Biochemist: What surface of hemolysin-coregulated protein does this minibinder cover? Here are the sequences.

Target: MAIYLDFEGIKGNVTAEGFEQCVEISAVEFGVKRPITMETGKMANREVGKPTLSTVTLTKTADNSVAALFKEAVSGSSGKKATLNFVRTGSDKVETFMEYALYDCLINHYRIVAVGDEEPQENISLSFSRCEITYKDHDATNKTGSPQRAGYDLAKATPL

Starting binder: MSLRERVREAKRRLFGGRMDPERARHIYEQVLYQSDDLEHIIRMLDIYERLVREELEEEERRRQ

Structural biologist: A patch of strands and loops, including target K50 to T55, D104 to N108, S127 to S129 and L154 to A157. The binder's second and third helices lie across it. All structures and binding effects here are computed, not measured.

Biochemist: Binder M44 rests on target S127, and binder E55 on target K156. Would M44->N + E55->H leave binding unaffected?

Structural biologist: No, predicted binding drops, so the start remains our baseline, the best design so far. N44 hydrogen-bonds to S127 and H55 still meets K156, so the contacts don't explain the loss.

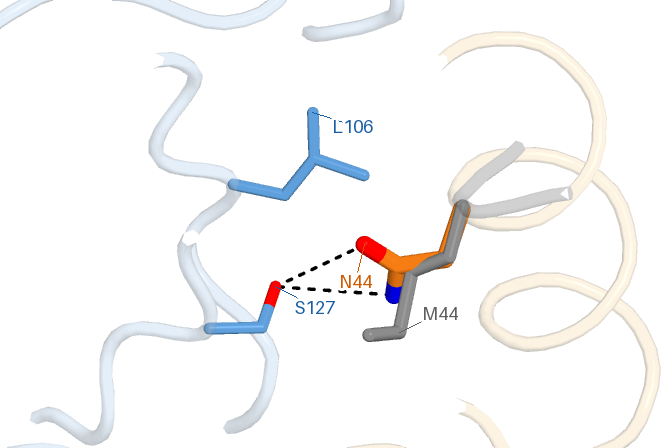
M44->N beside target L106 and S127, with the old side chain gray, the new one orange and target residues blue. These views use one predicted model apiece and draw its polar contacts as dashes; the text goes by what most predictions agree on, which may be fewer bonds.

Biochemist: I27 lies against target A155, and I47 against target D104 and L106. Does I27->M + I47->N gain affinity?

Structural biologist: No, predicted affinity falls sharply, and no reliable pose emerges. Polar asparagine may suit L106 poorly, but either swap could be responsible.

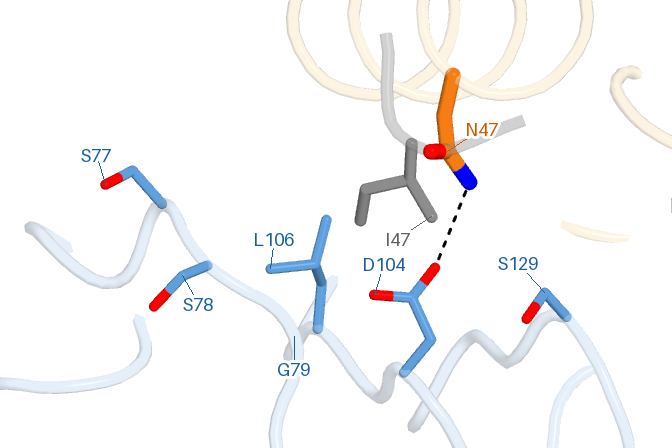
I47->N near target S78, D104 and L106.

Biochemist: Q34 hydrogen-bonds to the target backbone at L53 and S54, and touches T55 and S127. True or false: Q34->T would outperform the baseline.

Structural biologist: False, it is predicted to do far worse, with no dependable placement. Short, branched threonine probably cannot reach the backbone groups that glutamine's amide does.

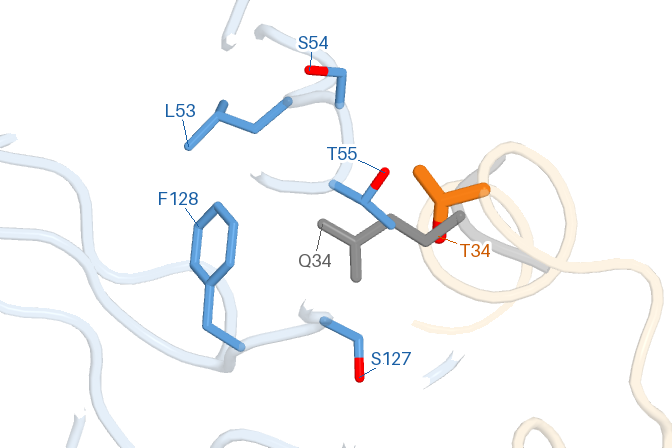
Q34->T laid onto the earlier pose, with target L53, S54, T55, S127 and F128.

Biochemist: Back to M44, on target S127. True or false: M44->Q alone would favor binding.

Structural biologist: True in the prediction, and it becomes the baseline. Q44 only grazes target L106 and S127, but Q34 gains a hydrogen bond to target F128's backbone, and Q30 and I47 add packing. Perhaps a long polar side chain lets its neighbors settle better.

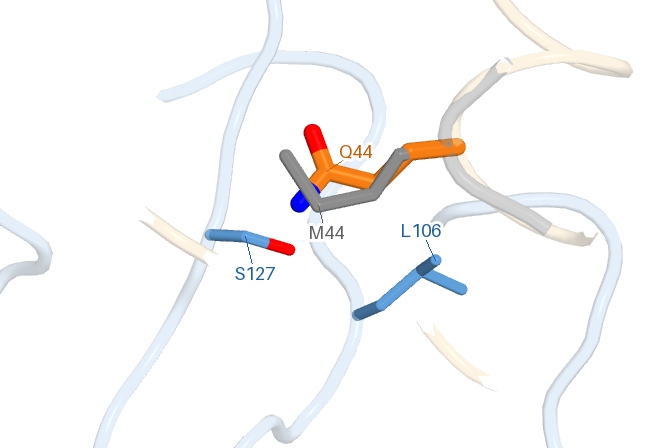
M44->Q beside target L106 and S127.

Biochemist: H26 touches target K50 and A157 and hydrogen-bonds to Y152; binder L38 has no lasting contact. Would H26->Y + L38->E leave binding unchanged?

Structural biologist: No, predicted binding rises, and both swaps are kept. Y26 lies against target K50, Y152, L154 and A157 and hydrogen-bonds to P51's backbone. E38 makes no regular contact, so the larger ring is the likelier cause, though it isn't isolated.

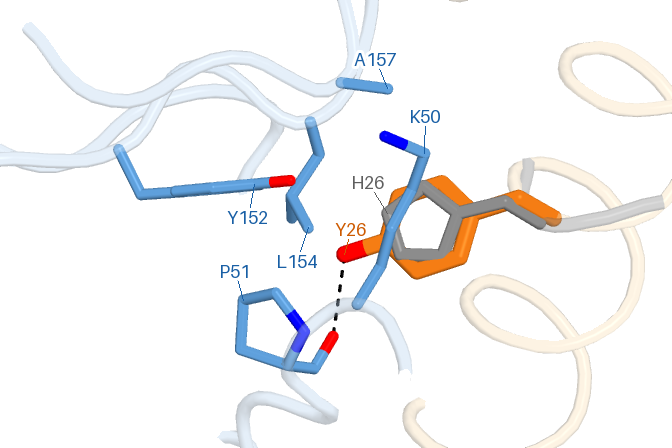
H26->Y among target K50, P51, Y152, L154 and A157.

Biochemist: Y26 holds that site, Q44 rests on target S127, and E49 is off the interface. Does Y26->H + Q44->M + E49->A improve affinity?

Structural biologist: No, computed affinity declines. H26 retains only target K50 and A157. M44 packs more widely, but Q34 loses its bond to target F128. Undoing two earlier swaps probably accounts for the decline.

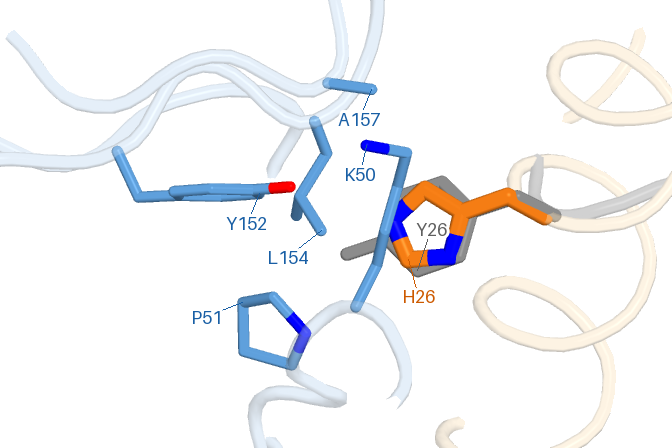
Y26->H among target K50, P51, Y152, L154 and A157.

Biochemist: R23 hydrogen-bonds to the target backbone at A155, R43 at G76, and Q34 at L53, S54 and F128. True or false: R23->L + Q34->N + R43->Q would beat the baseline.

Structural biologist: False, it is predicted to underperform. L23 trades its bond for packing, while Q43 keeps its bond. The shorter N34 reaches the backbone of target L53 and T55 but loses the S54 and F128 bonds, a plausible part of the cost.

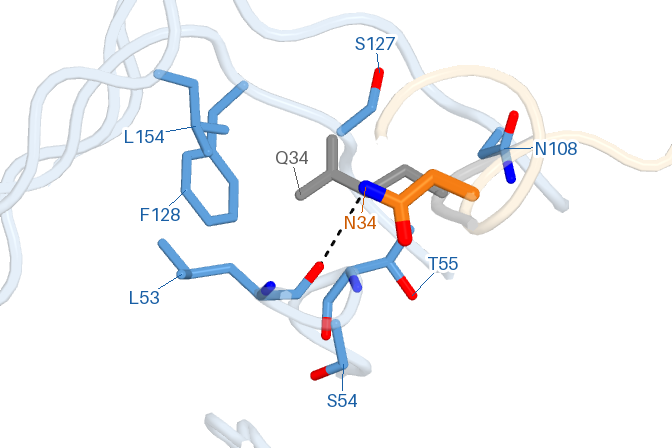
Q34->N with target L53, S54, T55 and F128.

Biochemist: Binder D36, in a loop, hydrogen-bonds to target N108 and H109; E49 has no stable partner. True or false: D36->E + E49->L would favor binding.

Structural biologist: False; predicted binding is about the same, and the baseline stays. E36 holds H109 but releases N108, while Q34's backbone picks up N108, perhaps compensating. L49 stays off the target.

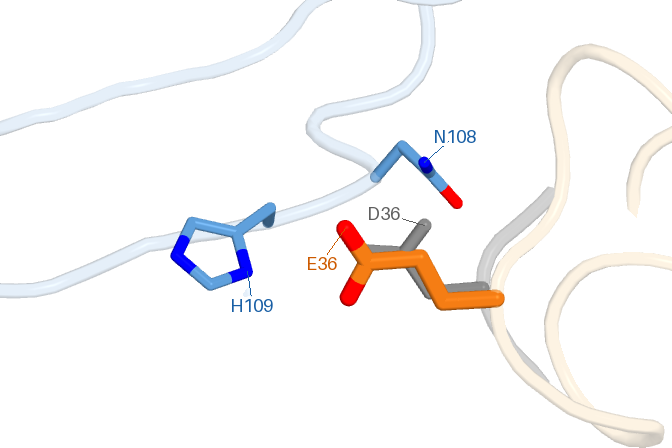
D36->E beside target N108 and H109.

Biochemist: L51 packs against target A155, V52 just brushes it, and E49 remains free. Would E49->A + L51->R + V52->Y leave binding unaffected?

Structural biologist: Yes, essentially, in the model, so none is kept. R51 hydrogen-bonds to target S129 and forms a salt bridge with D153, but nearby target R130 may repel it enough to cancel the benefit. A49 and Y52 find no steady partner.

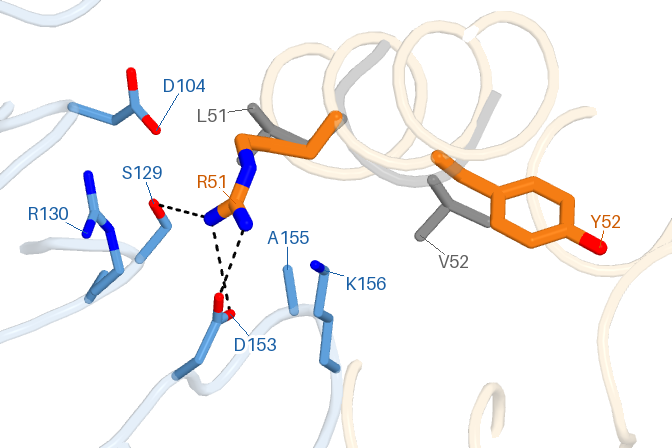
L51->R + V52->Y near target S129, R130, D153 and A155.

Biochemist: I27 meets target A155, Q34 has its backbone bonds, and I47 meets target S78, D104 and L106. Does I27->L + Q34->Y + I47->L gain affinity?

Structural biologist: No, predicted affinity is far lower, and the pose is uncertain. I suspect tyrosine, which is bulky and lacks glutamine's amide, though the leucines could contribute.

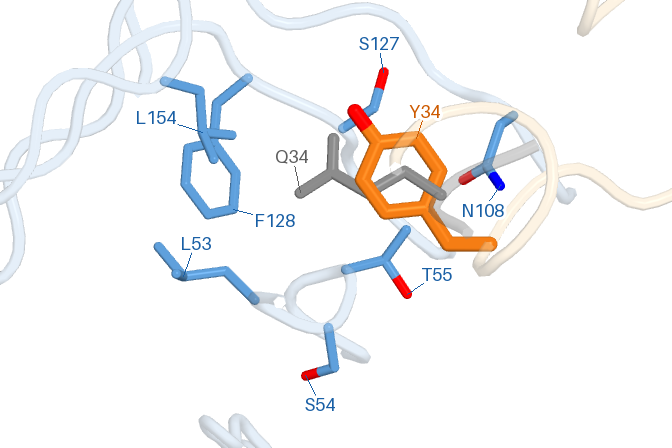
Q34->Y with target L53, S54, T55 and F128.

Biochemist: Binder R25 and D37 make no sustained contact, and V52 skims target A155. True or false: R25->E + D37->T + V52->L would outperform the baseline.

Structural biologist: True, as predicted, and all three carry forward. None holds a target contact. Q44 gains a hydrogen bond to target S127 and E55 leaves target K156, but the cause of the gain is unclear.

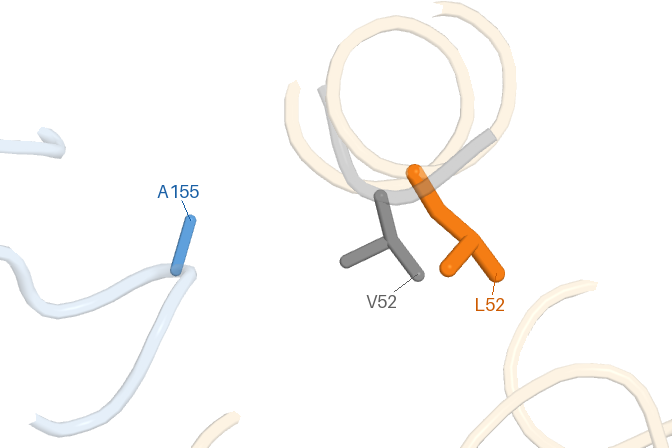
V52->L near target A155.

Biochemist: R43 bonds to target G76's backbone, and L51 leans on target A155. True or false: R43->S + L51->I would favor binding.

Structural biologist: False; the prediction is roughly level, and the baseline holds. Both new side chains make only glancing contact and the G76 bond disappears, suggesting that these positions contribute little.

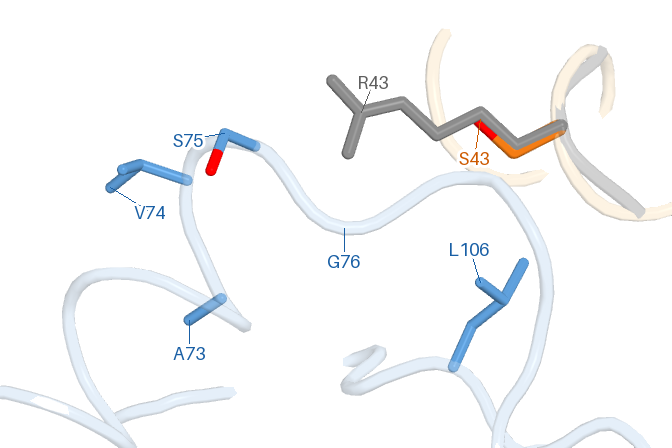
R43->S near target G76 and L106.

Biochemist: Y26 fills its site by target Y152, Y33 lies on target K33 and T52 to S54, and D36 bonds to target N108 and H109. Would Y26->N + Y33->F + D36->E leave binding unchanged?

Structural biologist: No, predicted binding drops steeply. F33 and E36 preserve their predecessors' contacts, whereas N26 touches only target K50. Losing that ring is the likeliest explanation.

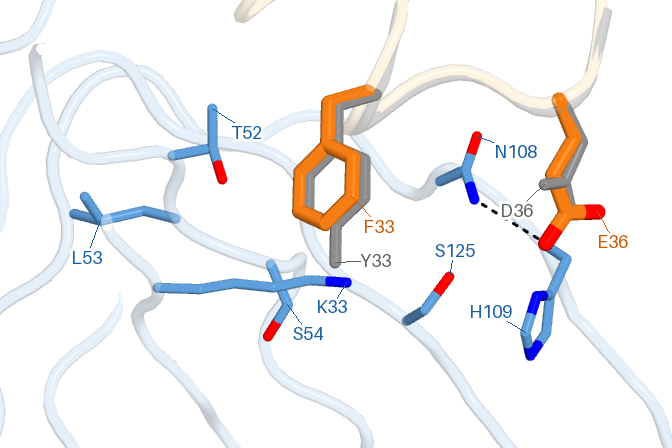
Y33->F + D36->E with target K33, T52, L53, S54, N108 and H109.

Biochemist: Binder D20 and P21 sit off the interface, and D36 still engages target N108 and H109. Does D20->S + P21->R + D36->E raise affinity?

Structural biologist: Yes, predicted affinity improves, making this the baseline. E36 keeps both partners and reaches target R111 for a salt bridge. That may help, but the earlier E36 variants show neither bridge nor gain, so S20 and R21 could matter without touching the target.

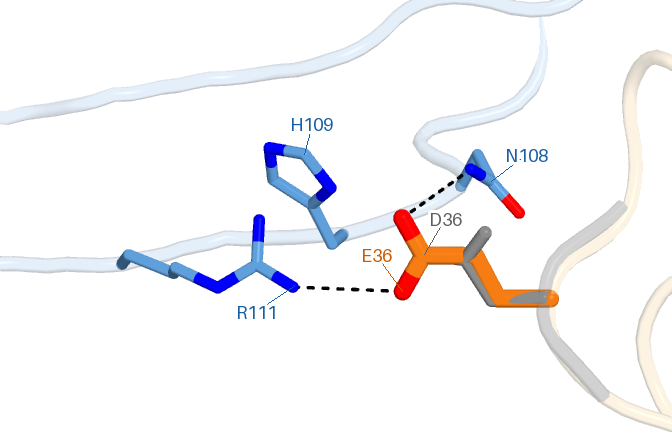
D36->E beside target N108, H109 and R111.

Biochemist: E36 has those bonds, Y26 spans target K50 to A157's side of its site, and Q44 touches target S127. True or false: Y26->W + E36->M + Q44->T would beat the baseline.

Structural biologist: False, it is expected to fall far behind. W26 keeps most of tyrosine's contacts, but M36 loses the hydrogen bonds and salt bridge, and T44 hardly reaches the target. The missing polar contacts probably contribute.

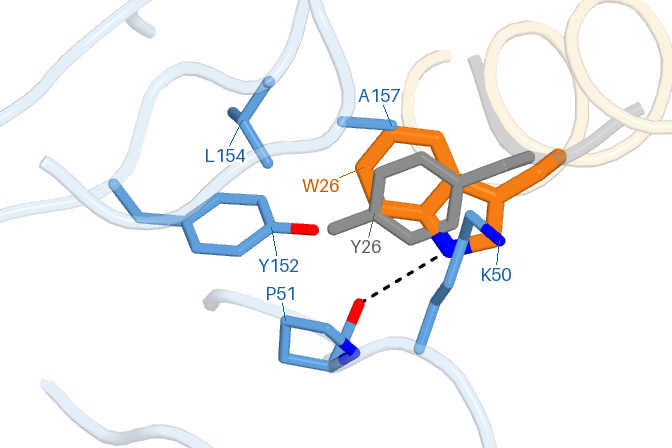
Y26->W among target K50, P51, Y152, L154 and A157.

Biochemist: E60, late in the binder's third helix, has no steady contact. True or false: E60->D would favor binding.

Structural biologist: False; predicted binding barely moves, and E60 stays. Aspartate keeps the charge and is likewise clear of the target.

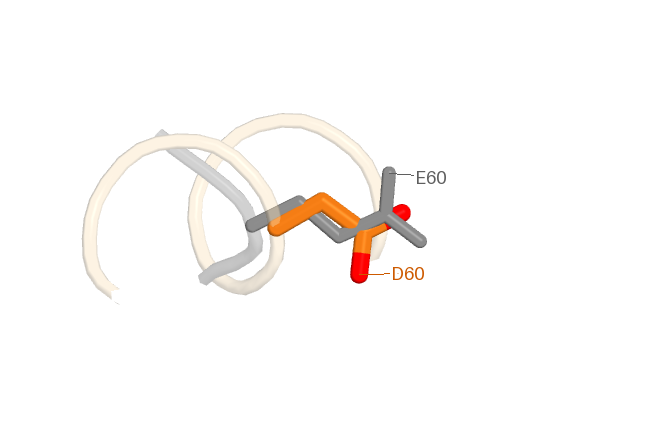
E60->D, with no target residue close enough to draw.

Biochemist: R8, in the binder's first helix, also lacks a partner. Would R8->E leave binding unaffected?

Structural biologist: Yes, the prediction is essentially unchanged, and R8 stays. R43 adds a bond to target V74's backbone, but the reversed charge is probably too distant to matter.

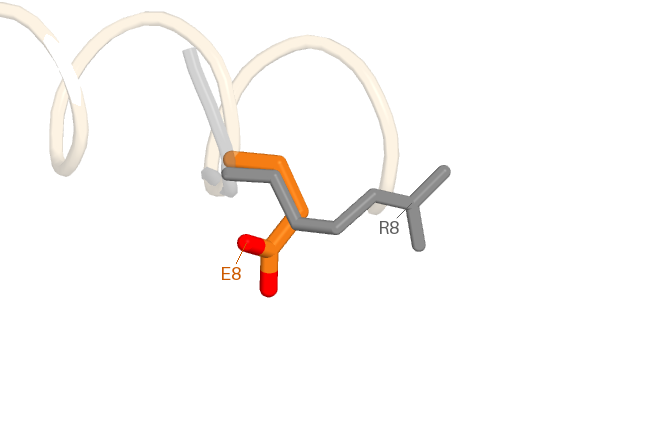
R8->E, with no target residue close enough to draw.

Biochemist: Which design is best overall?

Structural biologist: The one carrying D20->S + P21->R + R25->E + H26->Y + D36->E + D37->T + L38->E + M44->Q + V52->L. Its modelled interface is confident, and it is predicted to bind far better than the start.

Final binder: MSLRERVREAKRRLFGGRMSRERAEYIYEQVLYQSETEEHIIRQLDIYERLLREELEEEERRRQ

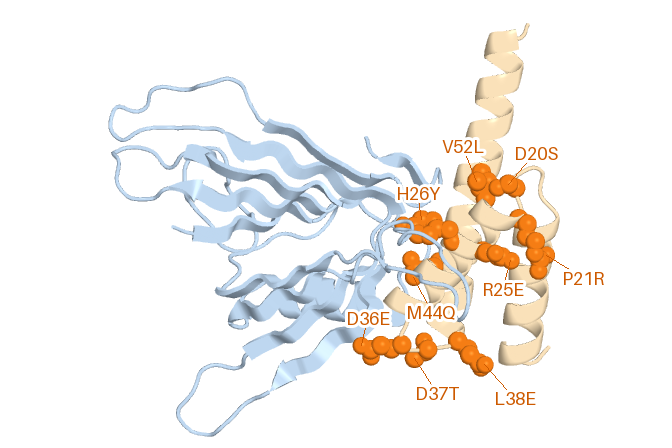
The final complex, with the target pale blue, the binder pale orange and side chains that differ from the start as orange spheres.

Biochemist: So what does this target want from a binder?

Structural biologist: The predictions favor glutamine at binder position 34, reaching the backbone of target L53, S54 and F128, and tyrosine at 26, against target K50, P51, Y152 and L154. They prefer glutamine to methionine at 44, beside target S127, and an acid at 36 for target N108 and H109, with glutamate able to reach R111. Binder Q30, Y33, H40, Y48 and R50 complete the interface, though none is tested alone. Positions 43 and 51 appear tolerant.

The predictions argue against shortening or enlarging residue 34, shrinking 26, or removing the acid at 36, and for leaving I27 and I47 in place. Much of that comes from combined swaps; Q34->T and M44->Q give the clearest evidence.